# Mutating a minibinder against peroxiredoxin OhrA

Target, peroxiredoxin OhrA: MKTLYETRATASAGRQGQVSTDDGLLNVALAYPKAMGGSGLATNPEQLFAAGYAACFSNAILHVAKIAKVAITEAPVSAVVGIGANETGGFALTVALEVSLDLPQADAQALVRHAHQVCPYSNATRNNIDVKLSVNGTALN

Starting binder: NHNHHNHNITPSELRIILYMELHQKRQRVADAGYSEEVLAKYEARFEKEDAKIEKRVEIYAAAKAAGDKEKMDRYAPQ

Computed backbone of the complex, before any changes:
Amino acid sequence: MKTLYETRATASAGRQGQVSTDDGLLNVALAYPKAMGGSGLATNPEQLFAAGYAACFSNAILHVAKIAKVAITEAPVSAVVGIGANETGGFALTVALEVSLDLPQADAQALVRHAHQVCPYSNATRNNIDVKLSVNGTALN
Amino acid sequence: NHNHHNHNITPSELRIILYMELHQKRQRVADAGYSEEVLAKYEARFEKEDAKIEKRVEIYAAAKAAGDKEKMDRYAPQ
């Protein structure tokens, strides 16, 4: 694999510090969410993962659409990310991706299925997280 | 989620599969380190394949509507 882009992010104190990239484009404080006993006044790793996955998956849809000559200019994606204890003494994420596309449903579903094959976050989570997909309010099998 | 069964796919899915397969071929050729002359020959072949995709999908859709399973298999992805 030829690396096209590389970035470095550094966290100072887990969920009670800051995370920043060397170029300064990301520089945010972290906190535990209120649901986990924290202040809820700053972002957290689950929000960062959800934002990254939503953006990356939206781009994957537009990429596939361009290749397949499907005329869309936007691909809204919401990533719903949960965290919980797993069965092995650690923690695991859950992911649902909710996609809205102004296309006939069959075309929209075909795009989303292929976006899930090319998206780097989908490839990174494959065989680990059972990512739930929905398109225009309908679950994708 | 096992989605490697490509028999009886929709015409919309076939269309995307064919464009994505051609794109992958273009990428592999681009990465192989060929001369500009060889790359131009490959691109001419790929443009011909591209121009045939919509007709192939049309044939598959008509075969699916007619229940012609042999023709669907012939025009389905591998």
């Amino acid at each position: 694999m030829k690396t096209l882009y590389e970035t470095r992010a550094t966290a100072s104190a887990g969920r009670q510090g800051q995370v920043s990239t060397d170029d300064g484009l990301l520089n945010v404080a972290l906190a535990y969410p209120k649901a986990m006993g924290g202040s809820g006044l700053a972002t957290n790793p689950e929000q960062l993962f959800a934002a990254g996955y939503a953006a990356c998956f939206s781009n994957a849809i537009l990429h596939v659409a361009k290749i397949a000559k499907v005329a869309i200019t936007e691909a809204p994606v919401s990533a719903v990310v949960g965290i919980g204890a797993n069965e092995t003494g650690g923690f695991a994420l859950t992911v649902a991706l909710e996609v809205s596309l102004d296309l006939p449903q069959a075309d929209a579903q075909a795009l989303v299925r292929h976006a899930h094959q090319v998206c780097p976050y989908s490839n990174a989570t494959r065989n680990n997280i059972d990512v739930k997909l929905s398109v225009n309010g309908t679950a994708l099998n | 989620n096992h989605n490697h069964h490509n028999h009886n796919i929709t015409p919309s899915e076939l269309r995307i599969i064919l464009y994505m397969e051609l794109h992958q071929k273009r990428q592999r050729v681009a990465d192989a380190g060929y001369s500009e002359e060889v790359l131009a020959k490959y691109e001419a072949r790929f443009e011909k394949e591209d121009a045939k995709i919509e007709k192939r999908v049309e044939i598959y859709a008509a075969a699916k509507a007619a229940g012609d399973k042999e023709k669907m298999d012939r025009y389905a992805p591998q």

All structures and effects described here are computed predictions, not measurements, and real binding may differ.

## 1. P11A

Q: The binder's P11, in helix 1, makes no steady contact with OhrA. With P11A, how would the binder fare relative to the starting design?

A: Likely on par. Alanine stays clear of the target too, and although the binder's I17 slips off OhrA's H114, there is no evident cost. The starting design remains the current lead.

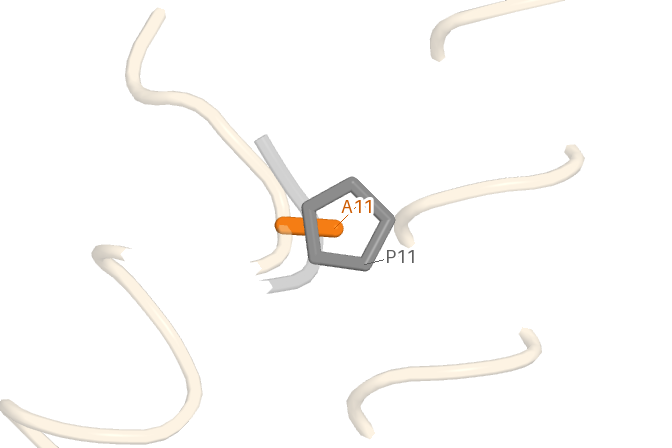
P11A, with no target residue near enough to draw; close-ups show the old side chain in gray, the new one in orange and target residues in blue. Here and below, any dashes link polar atoms that lie close in one sampled model; the text goes by what most predictions agree on, which may be fewer bonds.

## 2. D50W

Q: D50, in the binder's helix 2, forms a salt bridge with the target's loop residue K69. How does D50W rate?

A: Very harmful, most likely, and it is dropped. The mutant has no reliably predicted placement on OhrA, so its contacts cannot be read. Presumably a bulky, uncharged ring is a poor substitute for a small carboxylate paired with lysine.

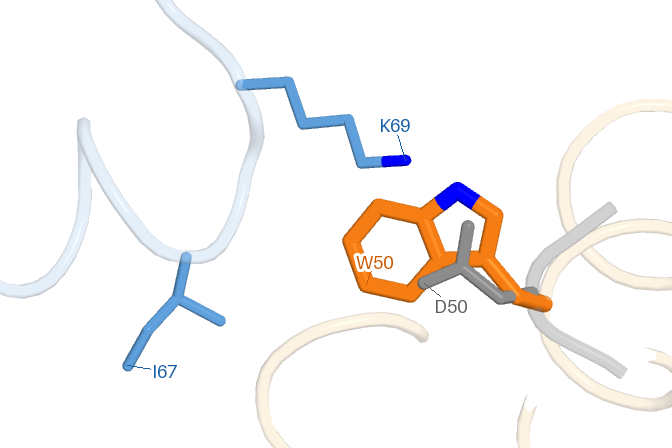
D50W laid onto the earlier design's pose, with the target's I67 and K69.

## 3. V38E

Q: The binder's V38 sits in helix 2, with no lasting target contact. Does V38E leave binding intact?

A: Yes, and predicted binding improves, so this mutant becomes the current lead. The glutamate does not engage OhrA either, leaving the gain unexplained by contacts. It may simply suit the binder's own helix, since glutamate generally favors helices more than valine does.

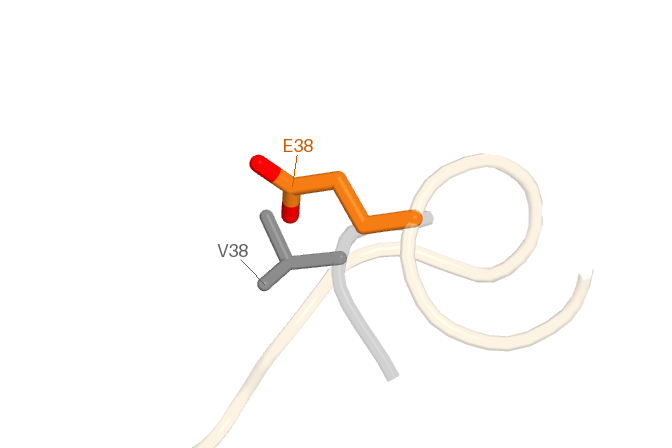
V38E, with no target residue close enough to show.

## 4. D50E

Q: The binder's D50 pairs with OhrA's K69. Does D50E improve affinity?

A: No, predicted affinity drops, and the aspartate stays. E50 still bridges to K69, and the binder's I16 even picks up the target's A68. Charge alone seems insufficient here: the extra methylene may make the pairing more flexible or less well aligned.

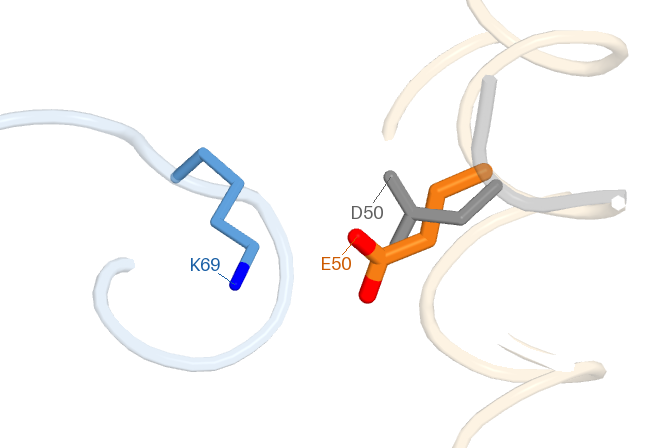
D50E beside the target's K69.

## 5. Y19F

Q: Y19, in the binder's helix 1, lies against the target's I67, A68 and K69. Does the Y19F mutant lose or gain affinity relative to the current lead?

A: It is predicted to lose affinity, so tyrosine is kept. Phenylalanine touches the same residues, and the binder's I16 gains OhrA's A68. However, the binder's D50 loses its salt bridge to K69, and its I17 leaves the target's H114. The tyrosine hydroxyl may help organize the polar surroundings of K69.

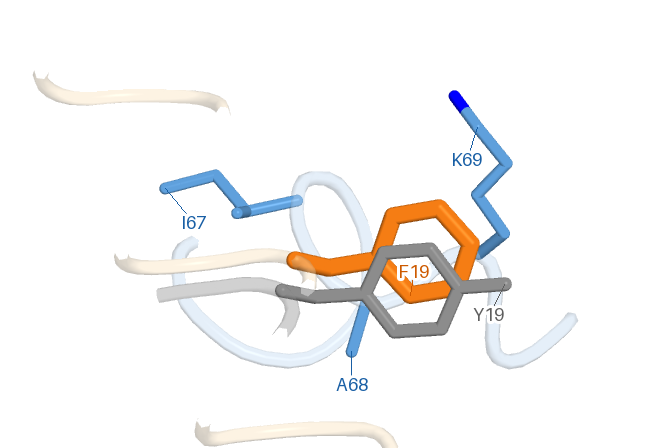
Y19F with the target's I67, A68 and K69.

## 6. E13W

Q: The binder's E13, in helix 1, rests on OhrA's A110 and forms a salt bridge with its R113. How would E13W fare against the current lead?

A: Likely about level, and the lead is unchanged. Tryptophan lies against A110 and R113, while the binder's M20 replaces its I17 as a contact for the target's H114. A broad ring against arginine may make up for the lost charge pair.

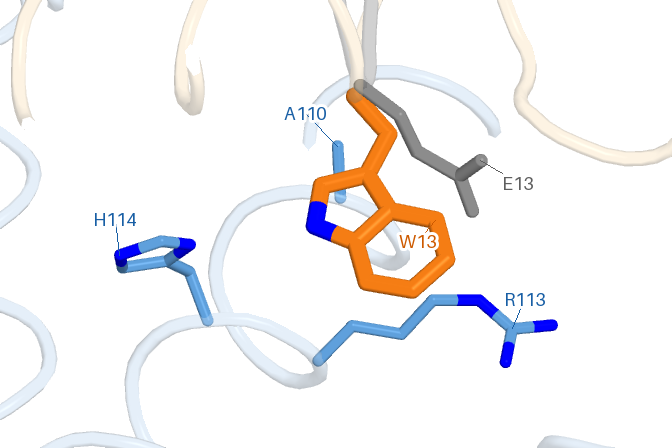
E13W with the target's A110, R113 and H114.

## 7. R15Y

Q: R15, in the binder's helix 1, donates a hydrogen bond to the backbone of the target's A68. How does R15Y rate?

A: Strongly harmful, most likely, so it is set aside. Tyrosine only grazes A68 and the hydrogen bond is gone, though the binder's I16 now touches A68. That residue lies at the end of a target helix, where free backbone carbonyls welcome a positive, flexible donor. A rigid ring probably cannot take up that role.

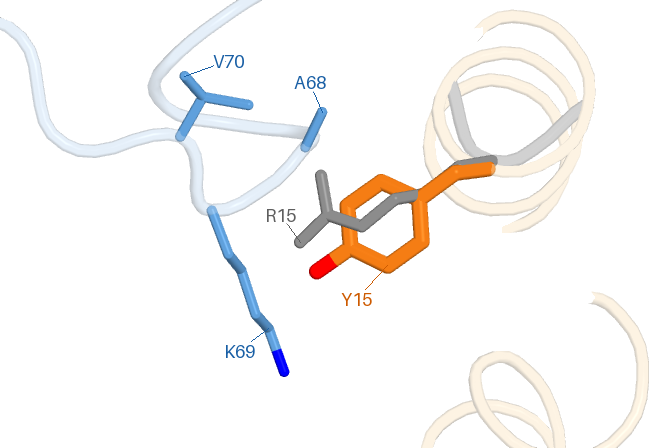
R15Y near the target's A68, K69 and V70.

## 8. R15S

Q: The current lead still has R15 hydrogen-bonded to the backbone of OhrA's A68. Does R15S leave binding intact?

A: No, it impairs predicted binding, though less than tyrosine does, and arginine stays. Serine makes no steady target contact and is probably too short to reach. Both replacements give up the hydrogen bond, and tyrosine may pay an extra price for its bulk.

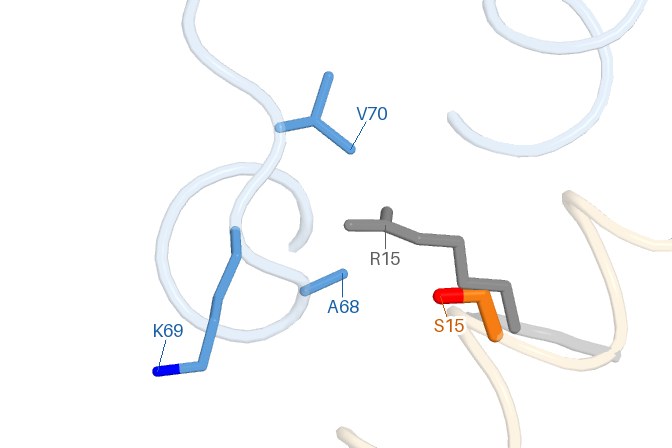
R15S near the target's A68, K69 and V70.

## 9. S12L

Q: The binder's S12, in helix 1, touches the target's A106 and hydrogen-bonds to its D107. Does S12L improve affinity?

A: Yes, predicted affinity improves, and S12L joins V38E in the current lead. Leucine settles against OhrA's V70 and D107, while the binder's T10 takes over hydrogen bonding to D107. The binder's E13 also gains a hydrogen bond to the target's H114, and its R15 nestles against A68, although its I16 leaves A110. The gain plausibly comes from adding a nonpolar contact while D107 still has a polar partner.

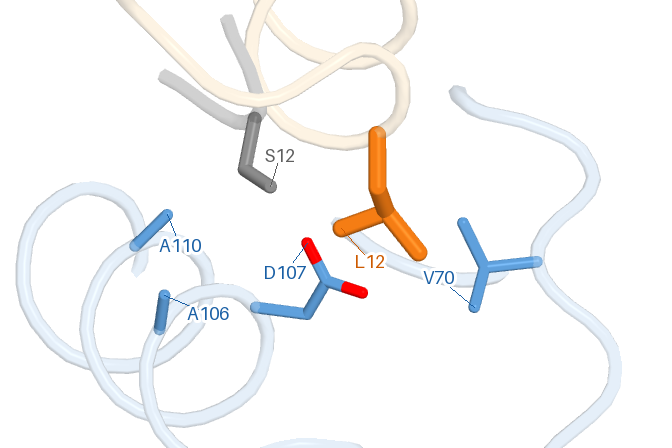
S12L with the target's V70, A106, D107 and A110.

## 10. E13H

Q: The binder's E13 now touches OhrA's A110 and H114, with a salt bridge to R113 and a hydrogen bond to H114. Does the E13H mutant lose or gain affinity?

A: It is expected to lose affinity and is not kept. Histidine contacts only A110, which the binder's I16 also regains. Both polar links disappear, and unlike tryptophan in the earlier lead, this smaller ring does not lie against R113 to compensate.

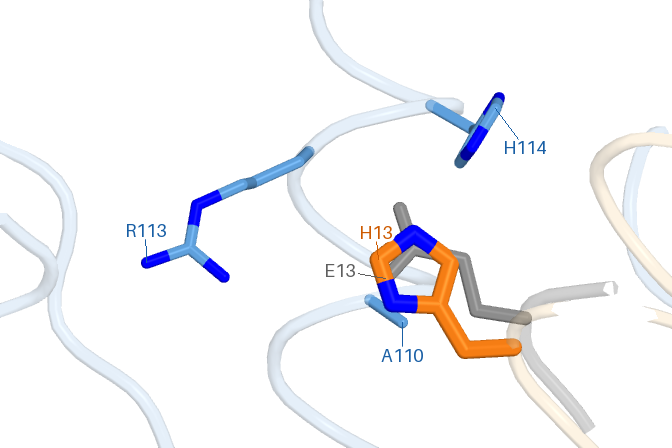
E13H with the target's A110, R113 and H114.

## 11. P11A

Q: The binder's P11 has no steady target contact, but now sits next to L12. How would P11A fare in this setting?

A: Likely on par with the current lead, which stands. Alanine again finds no partner on OhrA. Matching results in both backgrounds suggest that the proline is not essential to positioning its neighbors.

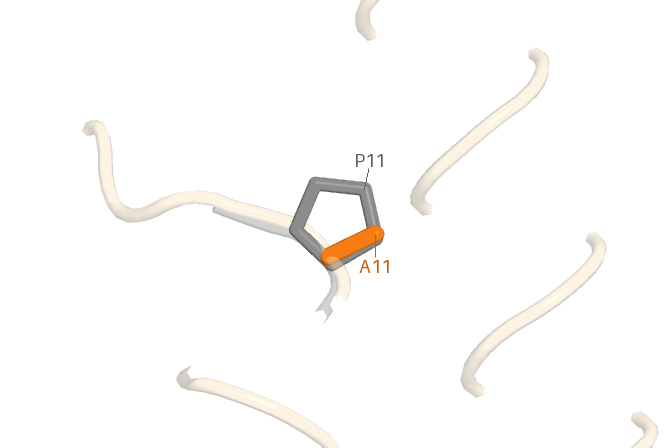
P11A, with no target residue within drawing range.

## 12. M72R

Q: M72, in the binder's helix 3, has no regular contact with OhrA. How does M72R rate?

A: Neutral, most likely, and it is not carried forward. Arginine does not engage the target either, so the added positive charge appears to have little to act on.

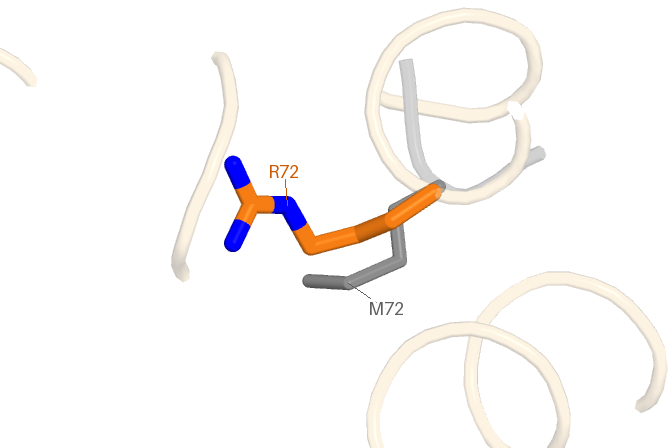
M72R, with no target residue near enough to appear.

## 13. M20F

Q: The binder's M20, in helix 1, sits against the target's nonpolar V64 and I67. Does M20F leave binding intact?

A: No, binding is predicted to weaken, so methionine stays. Phenylalanine keeps those contacts and adds OhrA's V118, while the binder's I16 reaches V64. The added contacts do not account for a loss. Perhaps flexible methionine molds to this patch more comfortably than a rigid ring.

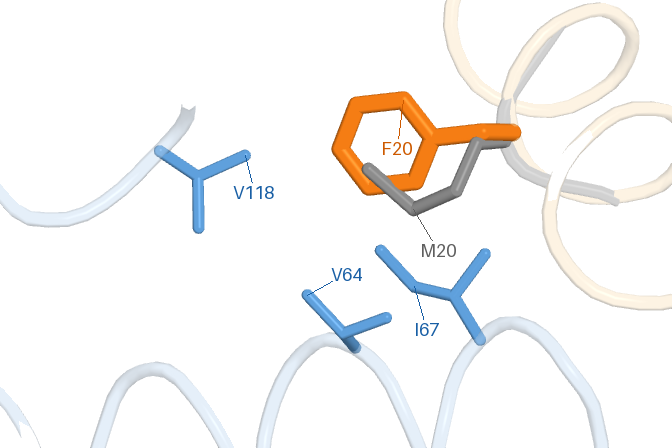
M20F with the target's V64, I67 and V118.

## 14. I16L

Q: I16, in the binder's helix 1, fits against OhrA's A68, L111 and H114. Does I16L improve affinity?

A: No, predicted affinity drops, and isoleucine is retained. Leucine keeps these partners and adds the target's A110, but the binder's E13 loses its hydrogen bond to H114. The two side chains are isomers, so shape is the likely issue: moving the branch point may disturb the fit around H114.

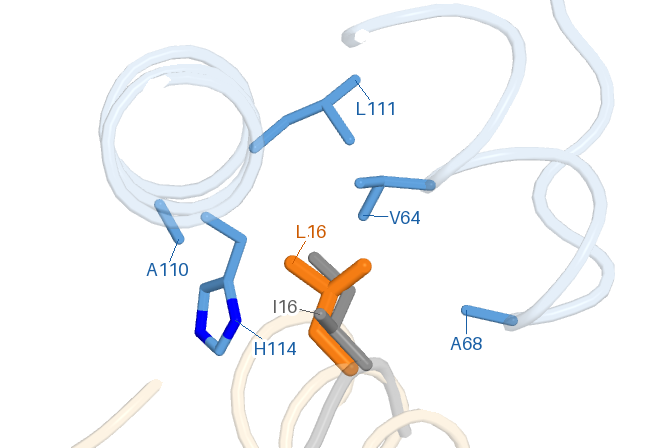
I16L with the target's V64, A68, A110, L111 and H114.

## 15. E13Q

Q: The binder's E13 links to the target's R113 and H114 and rests on A110. Does the E13Q mutant lose or gain affinity?

A: The prediction is a loss, so glutamate stays. As with histidine, only the A110 contact survives, and the binder's I16 returns to A110 too. Glutamine has nearly the same shape as glutamate, which suggests that the negative charge is what holds a side chain of this size to R113 and H114.

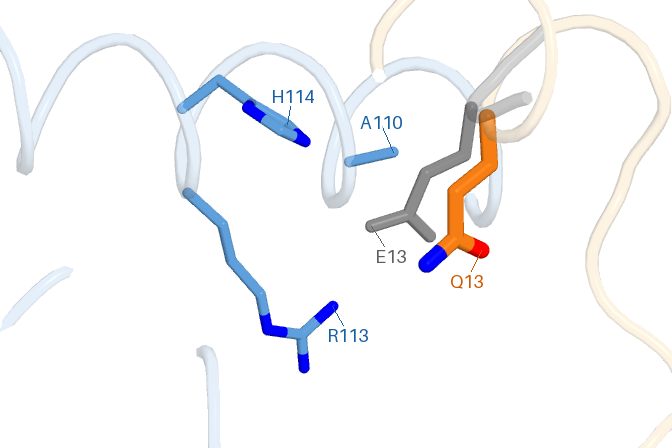
E13Q with the target's A110, R113 and H114.

## 16. L12I

Q: The binder's L12 leans on OhrA's V70 and D107. How would L12I fare relative to the current lead?

A: Likely worse, and leucine is kept. Isoleucine touches D107 but misses V70, while the binder's I16 regains the target's A110. Leucine branches farther from the backbone, which probably lets it reach V70. Neither serine nor isoleucine makes that contact.

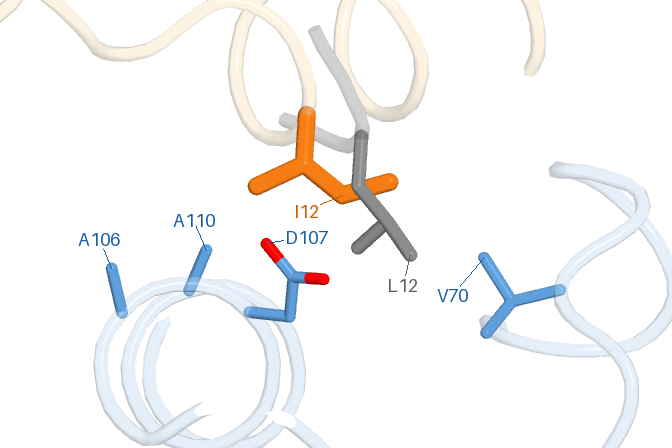
L12I with the target's V70, A106, D107 and A110.

## 17. K71E

Q: K71, in the binder's helix 3, forms no steady contact with the target. How does K71E rate?

A: Neutral, most likely, leaving the current lead in place. Glutamate also stays clear of OhrA, which is probably why even a charge reversal makes little difference.

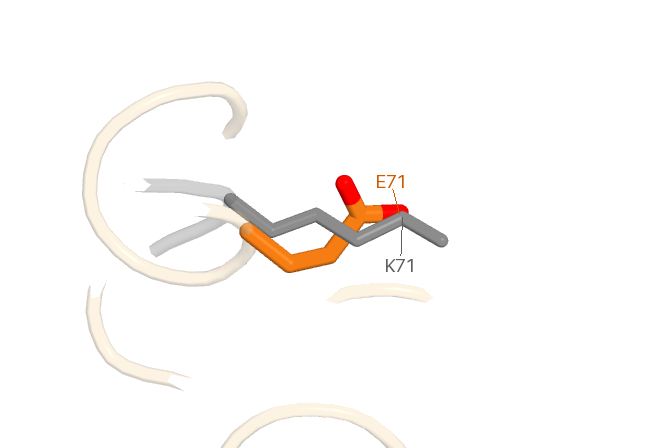
K71E, with no target residue close enough to draw.

## 18. I16R

Q: The binder's I16 is tucked against the target's A68, L111 and H114. Does I16R leave binding intact?

A: No, predicted binding suffers badly, and the mutation is dropped. No dependable bound arrangement emerges, so there are no new contacts to inspect. A site that seems sensitive even to leucine's shape probably has no room for a long, charged side chain among its largely nonpolar residues.

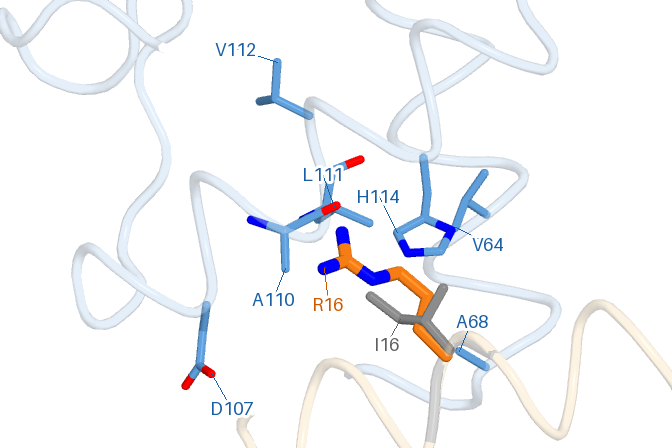
I16R laid onto the earlier design's pose, with the target's V64, A68, D107, A110, L111, V112 and H114.

## The best design and what OhrA wants

The best design carries S12L+V38E. It is predicted to do far better than the starting binder, with a confidently modelled interface.

Final binder: NHNHHNHNITPLELRIILYMELHQKRQRVADAGYSEEELAKYEARFEKEDAKIEKRVEIYAAAKAAGDKEKMDRYAPQ

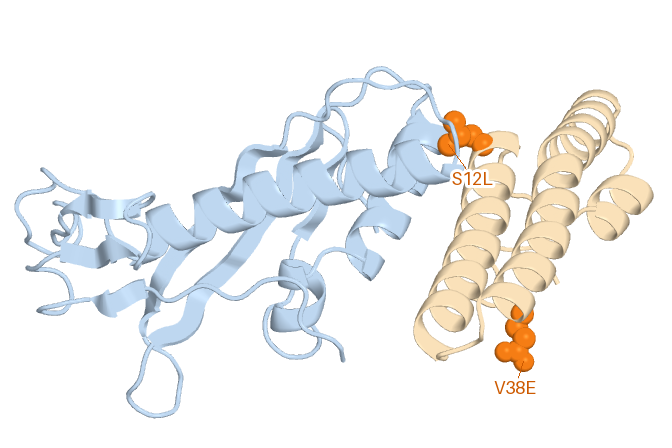
The final complex, with the target in pale blue, the binder in pale orange and the side chains that differ from the start as orange spheres.

The predictions favor a binder whose helix 1 lays well-fitted nonpolar side chains across two OhrA helices and the loop holding K69 and V70. On the binder, that means leucine at 12 to reach V70, isoleucine at 16 against A68, L111 and H114, and methionine at 20 against V64 and I67. Tyrosine is preferred to phenylalanine at 19, along the target's I67 to K69. The binder's H23 also touches I67, but was not varied.

Around this core, the predictions favor specific polar partners. The binder's R15 bonds to the backbone of OhrA's A68, its short, acidic D50 pairs with K69, and its T10, also unvaried, hydrogen-bonds to D107. Glutamate at 13 serves both R113 and H114, and tryptophan matches it in the one background tested, before S12L. Away from the interface, glutamate is favored over valine at binder position 38 for reasons the contacts do not reveal, while positions 11, 71 and 72 tolerate the mutations tried.

The changes the predictions disfavor most are arginine at binder position 16, tyrosine at 15 and tryptophan at 50. They also argue against serine at 15, histidine or glutamine at 13, and the seemingly mild swaps L12I, I16L, Y19F, M20F and D50E. On this surface, matching a side chain's reach and shape appears to matter more than adding contacts.